Student: The target is excisionase, from Bacteria: MTITYVKLGWVKAKIIEQHKGFTDDALNRMRQTGKIVEGVHWKKVRGVVVYNYEKLDEYFDNDGIAA
The starting antibody Fv, numbered straight along each chain: VH: QVQLQQPGTELVKPGASVKLSCKASGYTFTNYLIHWVKQRPGQGLEWIGHIVFENGYTNYNEKFKRMATLTVDKSSSTAYMQLSSLTSEDSAVYYCARFHYNRGVLFDYWGQGTSVTVSS VL: EIQMTQTTSSLSASLGDRVTISCRASQDIDDDLNWYQQKPDGTVKLLIYYTSNLYSGVPSRFSGSGSGTDYSLTISNLEQEDIATYFCQQVFQMPYTFGGGTKLEIK

Predicted starting complex, target first:
Amino acid sequence: MTITYVKLGWVKAKIIEQHKGFTDDALNRMRQTGKIVEGVHWKKVRGVVVYNYEKLDEYFDNDGIAA
Amino acid sequence: QVQLQQPGTELVKPGASVKLSCKASGYTFTNYLIHWVKQRPGQGLEWIGHIVFENGYTNYNEKFKRMATLTVDKSSSTAYMQLSSLTSEDSAVYYCARFHYNRGVLFDYWGQGTSVTVSS
Amino acid sequence: EIQMTQTTSSLSASLGDRVTISCRASQDIDDDLNWYQQKPDGTVKLLIYYTSNLYSGVPSRFSGSGSGTDYSLTISNLEQEDIATYFCQQVFQMPYTFGGGTKLEIK
């Protein structure tokens, strides 16, 4: 059996919460700190904040190791 | 070796603009931002803003938004900061620094800084 | 914006001493605090990130501690090469802000 993973791409906070458990408030906090970066992990589309699911996976899988 | 090369000095006249360069080398730029920091003589450091090297997205400290413009040229691996309508208050050393966007907010490598002197 | 205060602007110490540099934030910054060393020639290096994590290649005589609003950098067994100005930086909230710096001199 071959398992194929579908890229989710740019999604609203609700999808991130359902899959990763981070609330909209937590994500908003991360945006305010700049820990997640506009143009990389999130962007605005017509005033609505969306997140790149795969880029957030990269961020959360990183354990804070510098250089 | 990771390097952020900046010119050593720039002399400009009041009211003019200057474009400062920061040439990156010795690493793969894919996951990095370039930040810019101002230091007036004998004073602390001020964060100006950052630019995502790969796609040119910017974020600015509101204090600098009206006078600083950040750009990148991916083909030359160079980030730029243009400072406009300069006054003597803008005489300072301007650093660029890099930040890996998945590893927390930390500026792990800095350029040597460009000393900008605004002379009347 | 968050104000970062390093009350001591200049500090003199002897080789081999243990020195502590203080940094206070105007609000709780949840350990989002970095330390930088600026040598007399202007060279800037990251020492400590997230309050207490030693950056790669930094000597173990450097350490960081603190929480809430109060943070410190400790240098044990002071060496000649440690002559520098030390800056704290909060990264809890944009715009990121720095302390005013503490200049360390060897007597």
Everything said here about structures and outcomes rests on computed models judged at the binding interface, not on measurements. The first variant is VH R103K, in CDR-H3. What does that mutation do?

Tutor: It is predicted to be harmless, neither better nor worse than the baseline, which stays as it is. In the baseline, R103 of VH rests against the target's I65. K103 only grazes the target's N62. Both side chains are long and positively charged, and since the contact shrinks at no predicted cost, this position probably contributes little here.

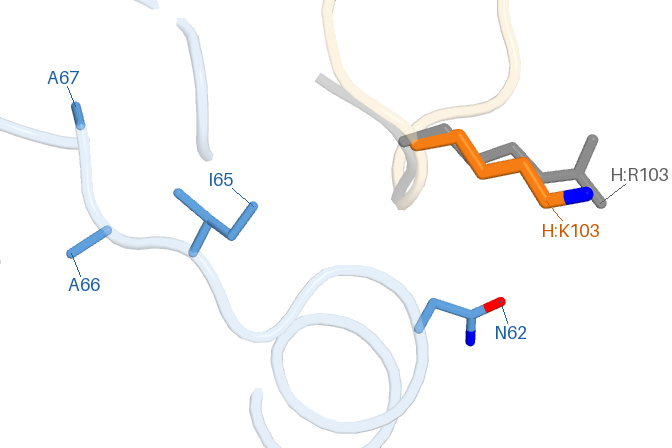
VH R103K in orange over the old arginine in gray, with the target's N62, I65, A66 and A67 in blue. These views use one predicted model apiece and draw its polar contacts as dashes; the text follows the consensus of the predictions, so the two can differ.

Student: Next is VH L106F, near the end of CDR-H3. Leucine becomes a larger, aromatic residue.

Tutor: This one is predicted to destabilize the complex, so the baseline is kept. L106 has no steady contact with the target, and the models do not settle on a placement for F106. The contacts therefore don't explain the loss. The bulkier ring may disturb the loop around it, but that is only a guess.

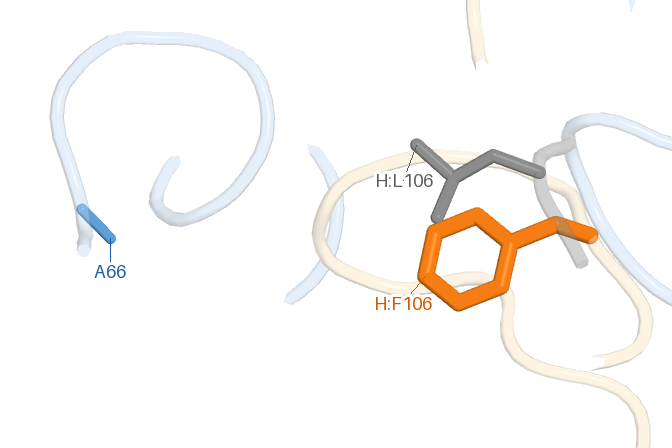
VH L106F, shown with the target's A66.

Student: Then a VL mutation, Y49Q. It is a framework residue, so does it matter?

Tutor: The prediction is no real change, and the baseline stands. Y49 of VL lies against the target's A66. Q49 gives up the aromatic ring, but its side chain hydrogen-bonds to the backbone of that same A66. One modest contact seems to replace another, which may be why the two come out level.

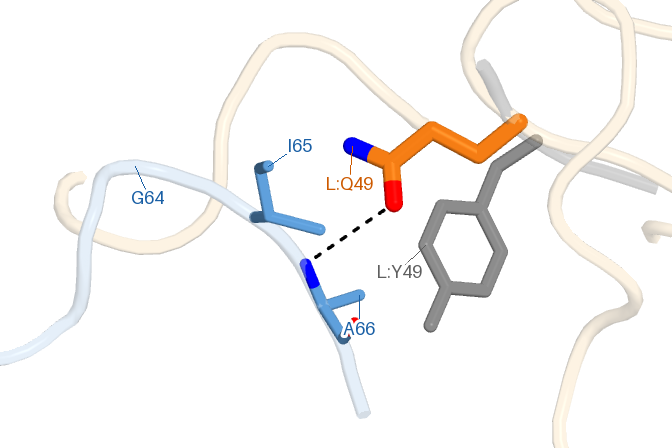
VL Y49Q, shown with the target's G64, I65 and A66.

Student: Now VH F99Q, in CDR-H3. A big hydrophobic ring becomes a polar, uncharged side chain.

Tutor: That mutation is predicted to stabilize the complex, and it becomes part of the new baseline. F99 of VH sits against the target's V37, while Q99 touches V37 and G34 only lightly. The listed contacts get weaker, so they don't account for the gain. What can be said is that an aromatic ring does not appear to be needed here.

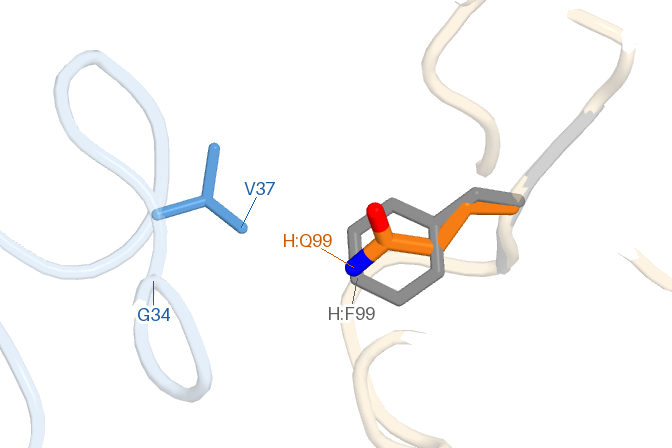
VH F99Q, shown with the target's G34 and V37.

Student: With Q99 in place, the next variant is VH R103S. This time the long, charged side chain goes altogether.

Tutor: Again the result is about level with the baseline, which is unchanged. R103 now leans on the target's A66, and S103 makes only faint contact with G64 and I65. Serine is small and neutral, so neither the length nor the charge of arginine seems to be worth much in this background.

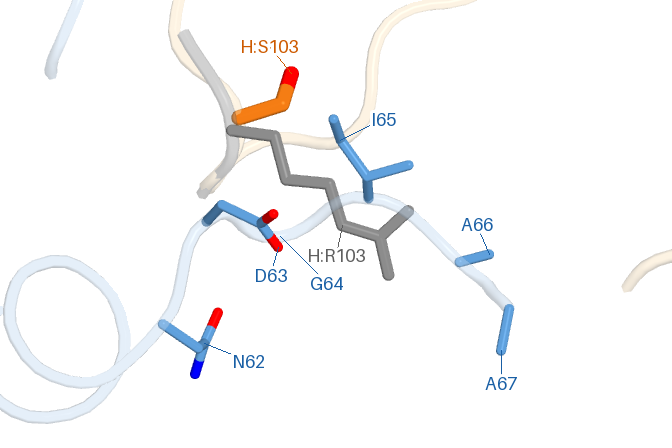
VH R103S, shown with the target's N62, D63, G64, I65, A66 and A67.

Student: VH Y101F takes a single hydroxyl off a CDR-H3 tyrosine. Is that enough to notice?

Tutor: Not according to the prediction: the mutation is harmless, and the baseline carries on without it. Y101 of VH lies on the target's V40 and H41 and hydrogen-bonds to K55. F101 keeps the first two contacts and loses the hydrogen bond. Since nothing else in the contacts changes, that bond probably adds little to the predicted binding.

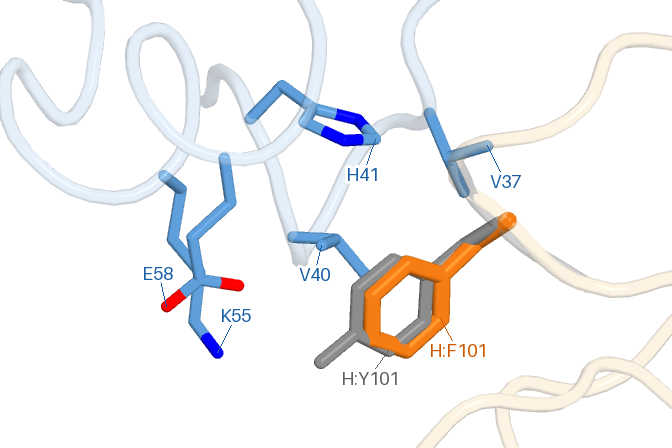
VH Y101F, shown with the target's V37, V40, H41, K55 and E58.

Student: The neighbouring residue is next: VH N102K. The target has an acidic residue, E58, close by, so a lysine might find a partner.

Tutor: It does find one, yet the variant is predicted to be harmful and the baseline stays. N102 hydrogen-bonds to the target's H41 and E58 and nestles against E58, Y59 and N62. K102 forms a salt bridge with E58 but loses the contacts with H41, Y59 and N62. One charge pair probably does not make up for a whole set of polar contacts suited to a small, neutral side chain.

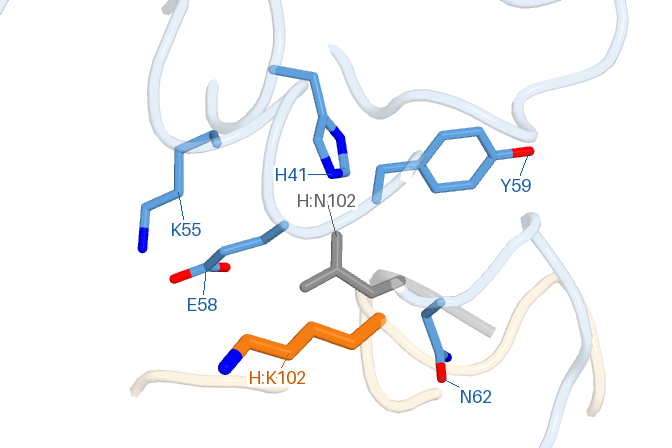
VH N102K, shown with the target's H41, K55, E58, Y59 and N62.

Student: The next variant carries two mutations, VH Y57P in CDR-H2 and VL Y55W in CDR-L2.

Tutor: Together they are predicted to destabilize the complex, so neither is kept. Y57 of VH covers the target's E38 and G39, whereas P57 reaches only E38. Nearby, V52 of VH shifts from V40 to V37. VL position 55 has no steady target contact with either residue. The smaller proline surface may be part of the problem, but the two mutations were never separated, so the blame can't be assigned.

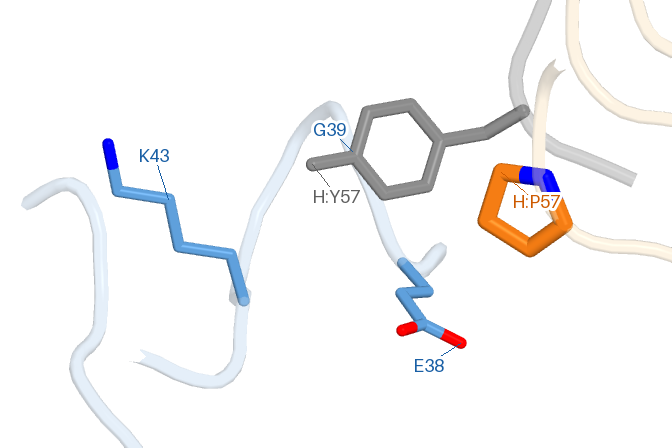
VH Y57P, shown with the target's E38, G39 and K43.

Student: Back to CDR-H3 with VH Y101I. Here the ring goes as well as the hydroxyl.

Tutor: This is predicted to be helpful, and I101 joins Q99 in the baseline. Y101 had its contacts with V40 and H41 and its hydrogen bond to K55. I101 only brushes K35, V37, V40, H41 and Y59. Elsewhere, R103 of VH gains a hydrogen bond to N62, and V105 of VH settles on K35. A compact, nonpolar side chain may simply suit the valines here, though its own light contacts don't show where the gain comes from.

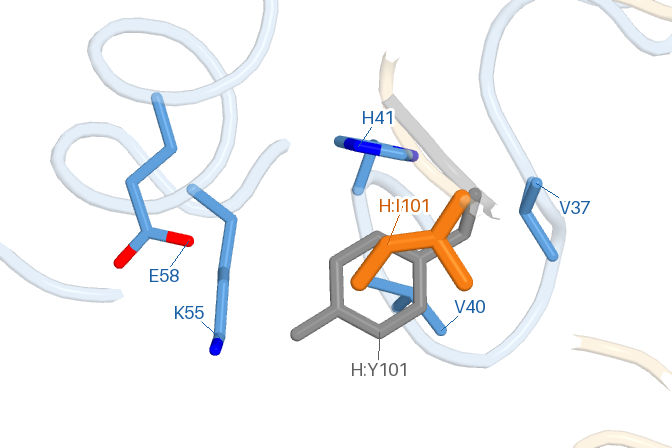
VH Y101I, shown with the target's V37, V40, H41, K55 and E58.

Student: VH L33K puts a positive charge into CDR-H1. What happens?

Tutor: It is predicted to be strongly harmful, and the baseline keeps L33. Leucine rests on the target's V37. K33 still touches V37 and even adds a side-chain hydrogen bond to the backbone of G34. But V52 of VH loses V40, V105 of VH loses G34 and Y50 of VL loses K35. Most likely, a charged group is costly beside a nonpolar valine, and one new hydrogen bond doesn't repay it.

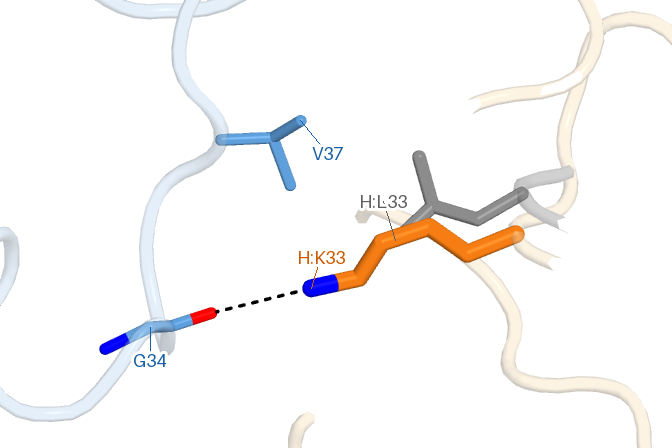
VH L33K, shown with the target's G34 and V37.

Student: Another pair: VH R103S, now in the newer background, with VL F92W in CDR-L3.

Tutor: The pair is predicted to make no real difference, so the baseline is unchanged. R103 had been bonded to N62, while S103 only skims N62, G64 and A66. On the light chain, F92 barely reaches Q32 and T33, and W92 lies more fully on R29 and T33. V105 of VH also lets go of K35. The larger ring's extra contact might offset what is lost elsewhere, but the pair can't tell us that.

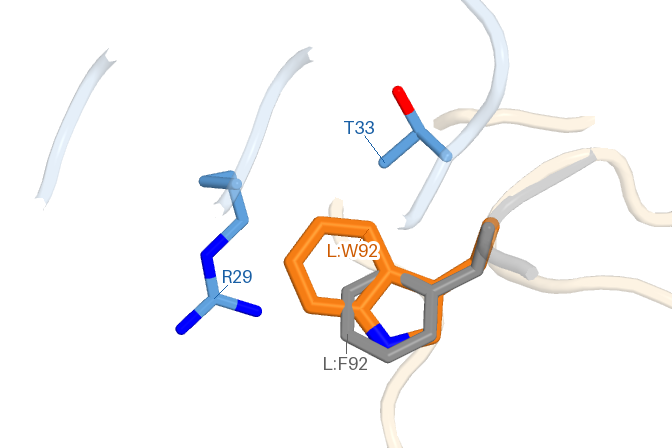
VL F92W, shown with the target's R29 and T33.

Student: Two light-chain mutations come next, D30R in CDR-L1 and V91I in CDR-L3. The first reverses a charge, and the second adds a little nonpolar bulk.

Tutor: Together they are predicted to stabilize the complex, and both enter the baseline. Neither D30 nor R30 has a steady target contact, and residue 91 just grazes T33 before and after. Y49 of VL moves onto I65, while D32 of VL loses its salt bridge with the target's K35 and V105 of VH loses its contact there. These changes don't explain the gain, and nothing shows which mutation earns it.

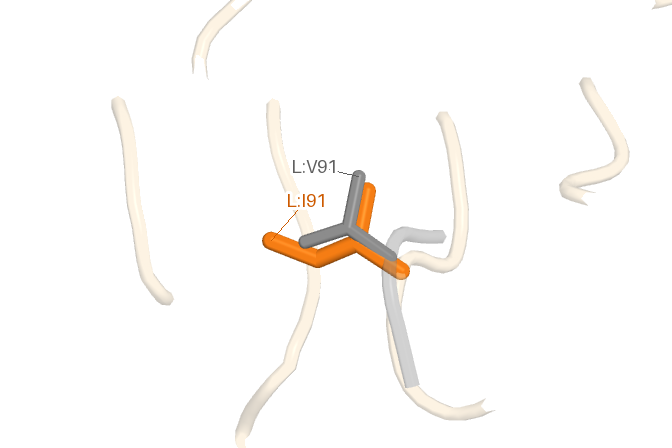
VL V91I, with no target residue close enough to be drawn.

Student: In this background, VH R103K comes up again. Does the answer change?

Tutor: No, the prediction is still level with the baseline, which keeps arginine. The starting contact is different, though: R103 now forms a salt bridge with the target's D63, and K103 only touches N62 lightly. N59 of VH picks up a hydrogen bond to E38, while R30 of VL comes near R29, a like charge. Losing the salt bridge costs nothing overall, so it probably isn't central to the predicted binding.

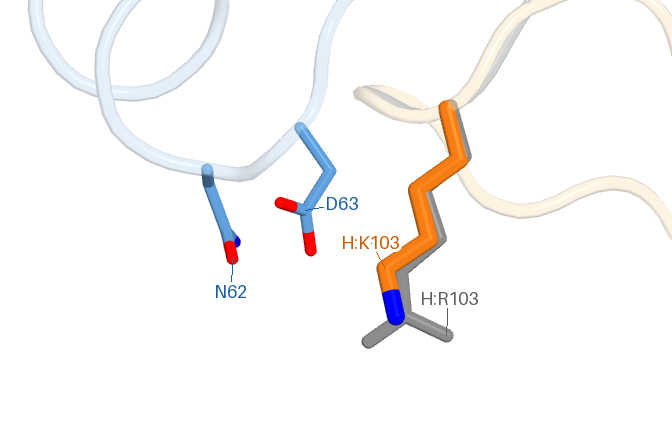
VH R103K in the newer background, shown with the target's N62 and D63.

Student: VH V52E, in CDR-H2, swaps a small nonpolar side chain for an acid.

Tutor: That is predicted to destabilize the complex by a wide margin, and V52 stays in the baseline. Both V52 and E52 sit on the target's V40, so the contact list looks the same. The chemistry doesn't: glutamate has to bring a negative charge up against a nonpolar valine, and that is the likely cost.

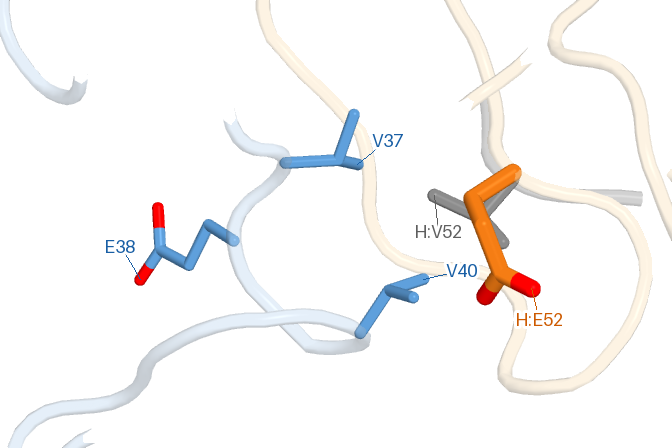
VH V52E, shown with the target's V37, E38 and V40.

Student: And VH N31D in CDR-H1, together with VH R103K?

Tutor: The two are predicted to be harmless, with no gain, so the baseline holds. Residue 31 has no steady target contact as asparagine or as aspartate. K103 rests on N62 in place of the salt bridge with D63. N59 again bonds to E38, but Y49 of VL comes away from I65. A new charge that far from any contact probably has little to act on.

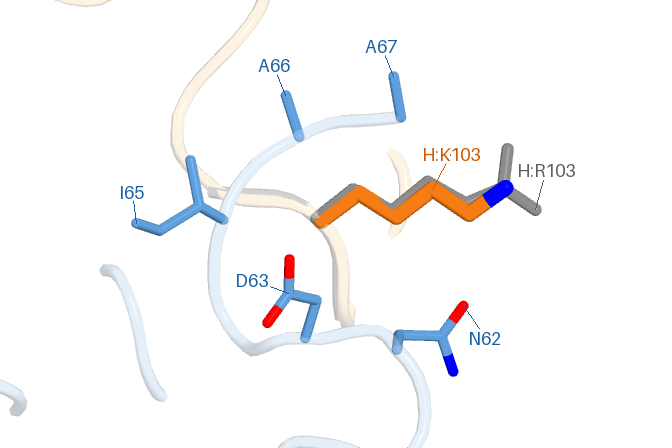
VH R103K in the variant that also carries N31D, shown with the target's N62, D63, I65, A66 and A67.

Student: So which design is the best of all of them?

Tutor: The baseline as it now stands, with VH F99Q and Y101I and VL D30R and V91I. It is predicted to be far better than the start, although whether it really binds is unknown.
The best design: VH: QVQLQQPGTELVKPGASVKLSCKASGYTFTNYLIHWVKQRPGQGLEWIGHIVFENGYTNYNEKFKRMATLTVDKSSSTAYMQLSSLTSEDSAVYYCARQHINRGVLFDYWGQGTSVTVSS VL: EIQMTQTTSSLSASLGDRVTISCRASQDIRDDLNWYQQKPDGTVKLLIYYTSNLYSGVPSRFSGSGSGTDYSLTISNLEQEDIATYFCQQIFQMPYTFGGGTKLEIK

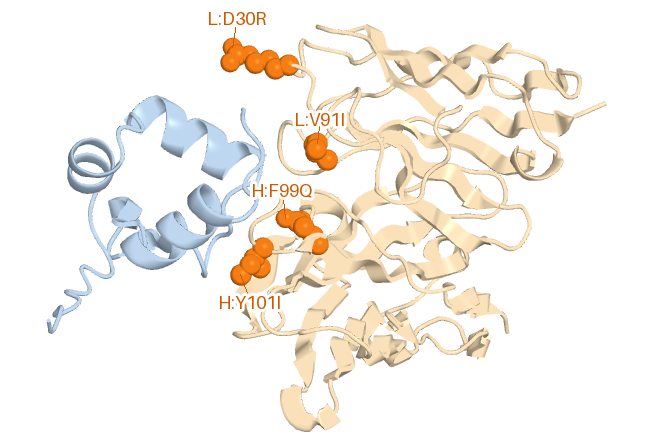
The whole final complex, target in pale blue and binder in pale orange, with the side chains that differ from the start as orange spheres.

Student: What, then, does this target want from a binder?

Tutor: The predictions favor uncharged, nonpolar side chains facing the target's valines. L33 of VH on V37 and V52 of VH on V40 are the clearest cases, since a charge at either place is predicted to be very costly. Position 101 of VH, over the same patch, does best with isoleucine; tyrosine and phenylalanine come out equal to each other and behind it.

At VH 102, they favor asparagine, a small neutral residue that can hydrogen-bond to H41 and sit against E58 and Y59. Lysine's salt bridge is no substitute. VH Y57, over E38 and G39, looks worth keeping, though proline was tried there only alongside another mutation.

Some positions are forgiving. VH 103 accepts arginine, lysine or serine, even when a salt bridge is lost, and VL 49 takes tyrosine or glutamine. At VH 99, glutamine is preferred to phenylalanine, for reasons the contacts don't reveal. The same goes for the light-chain pair D30R and V91I, whose benefit can't be divided between them.

What to avoid is a charge placed against V37 or V40, and extra bulk at VH 106. It is also unwise to judge a mutation by one new bond: K33 and K102 each gain one and are still predicted to be harmful.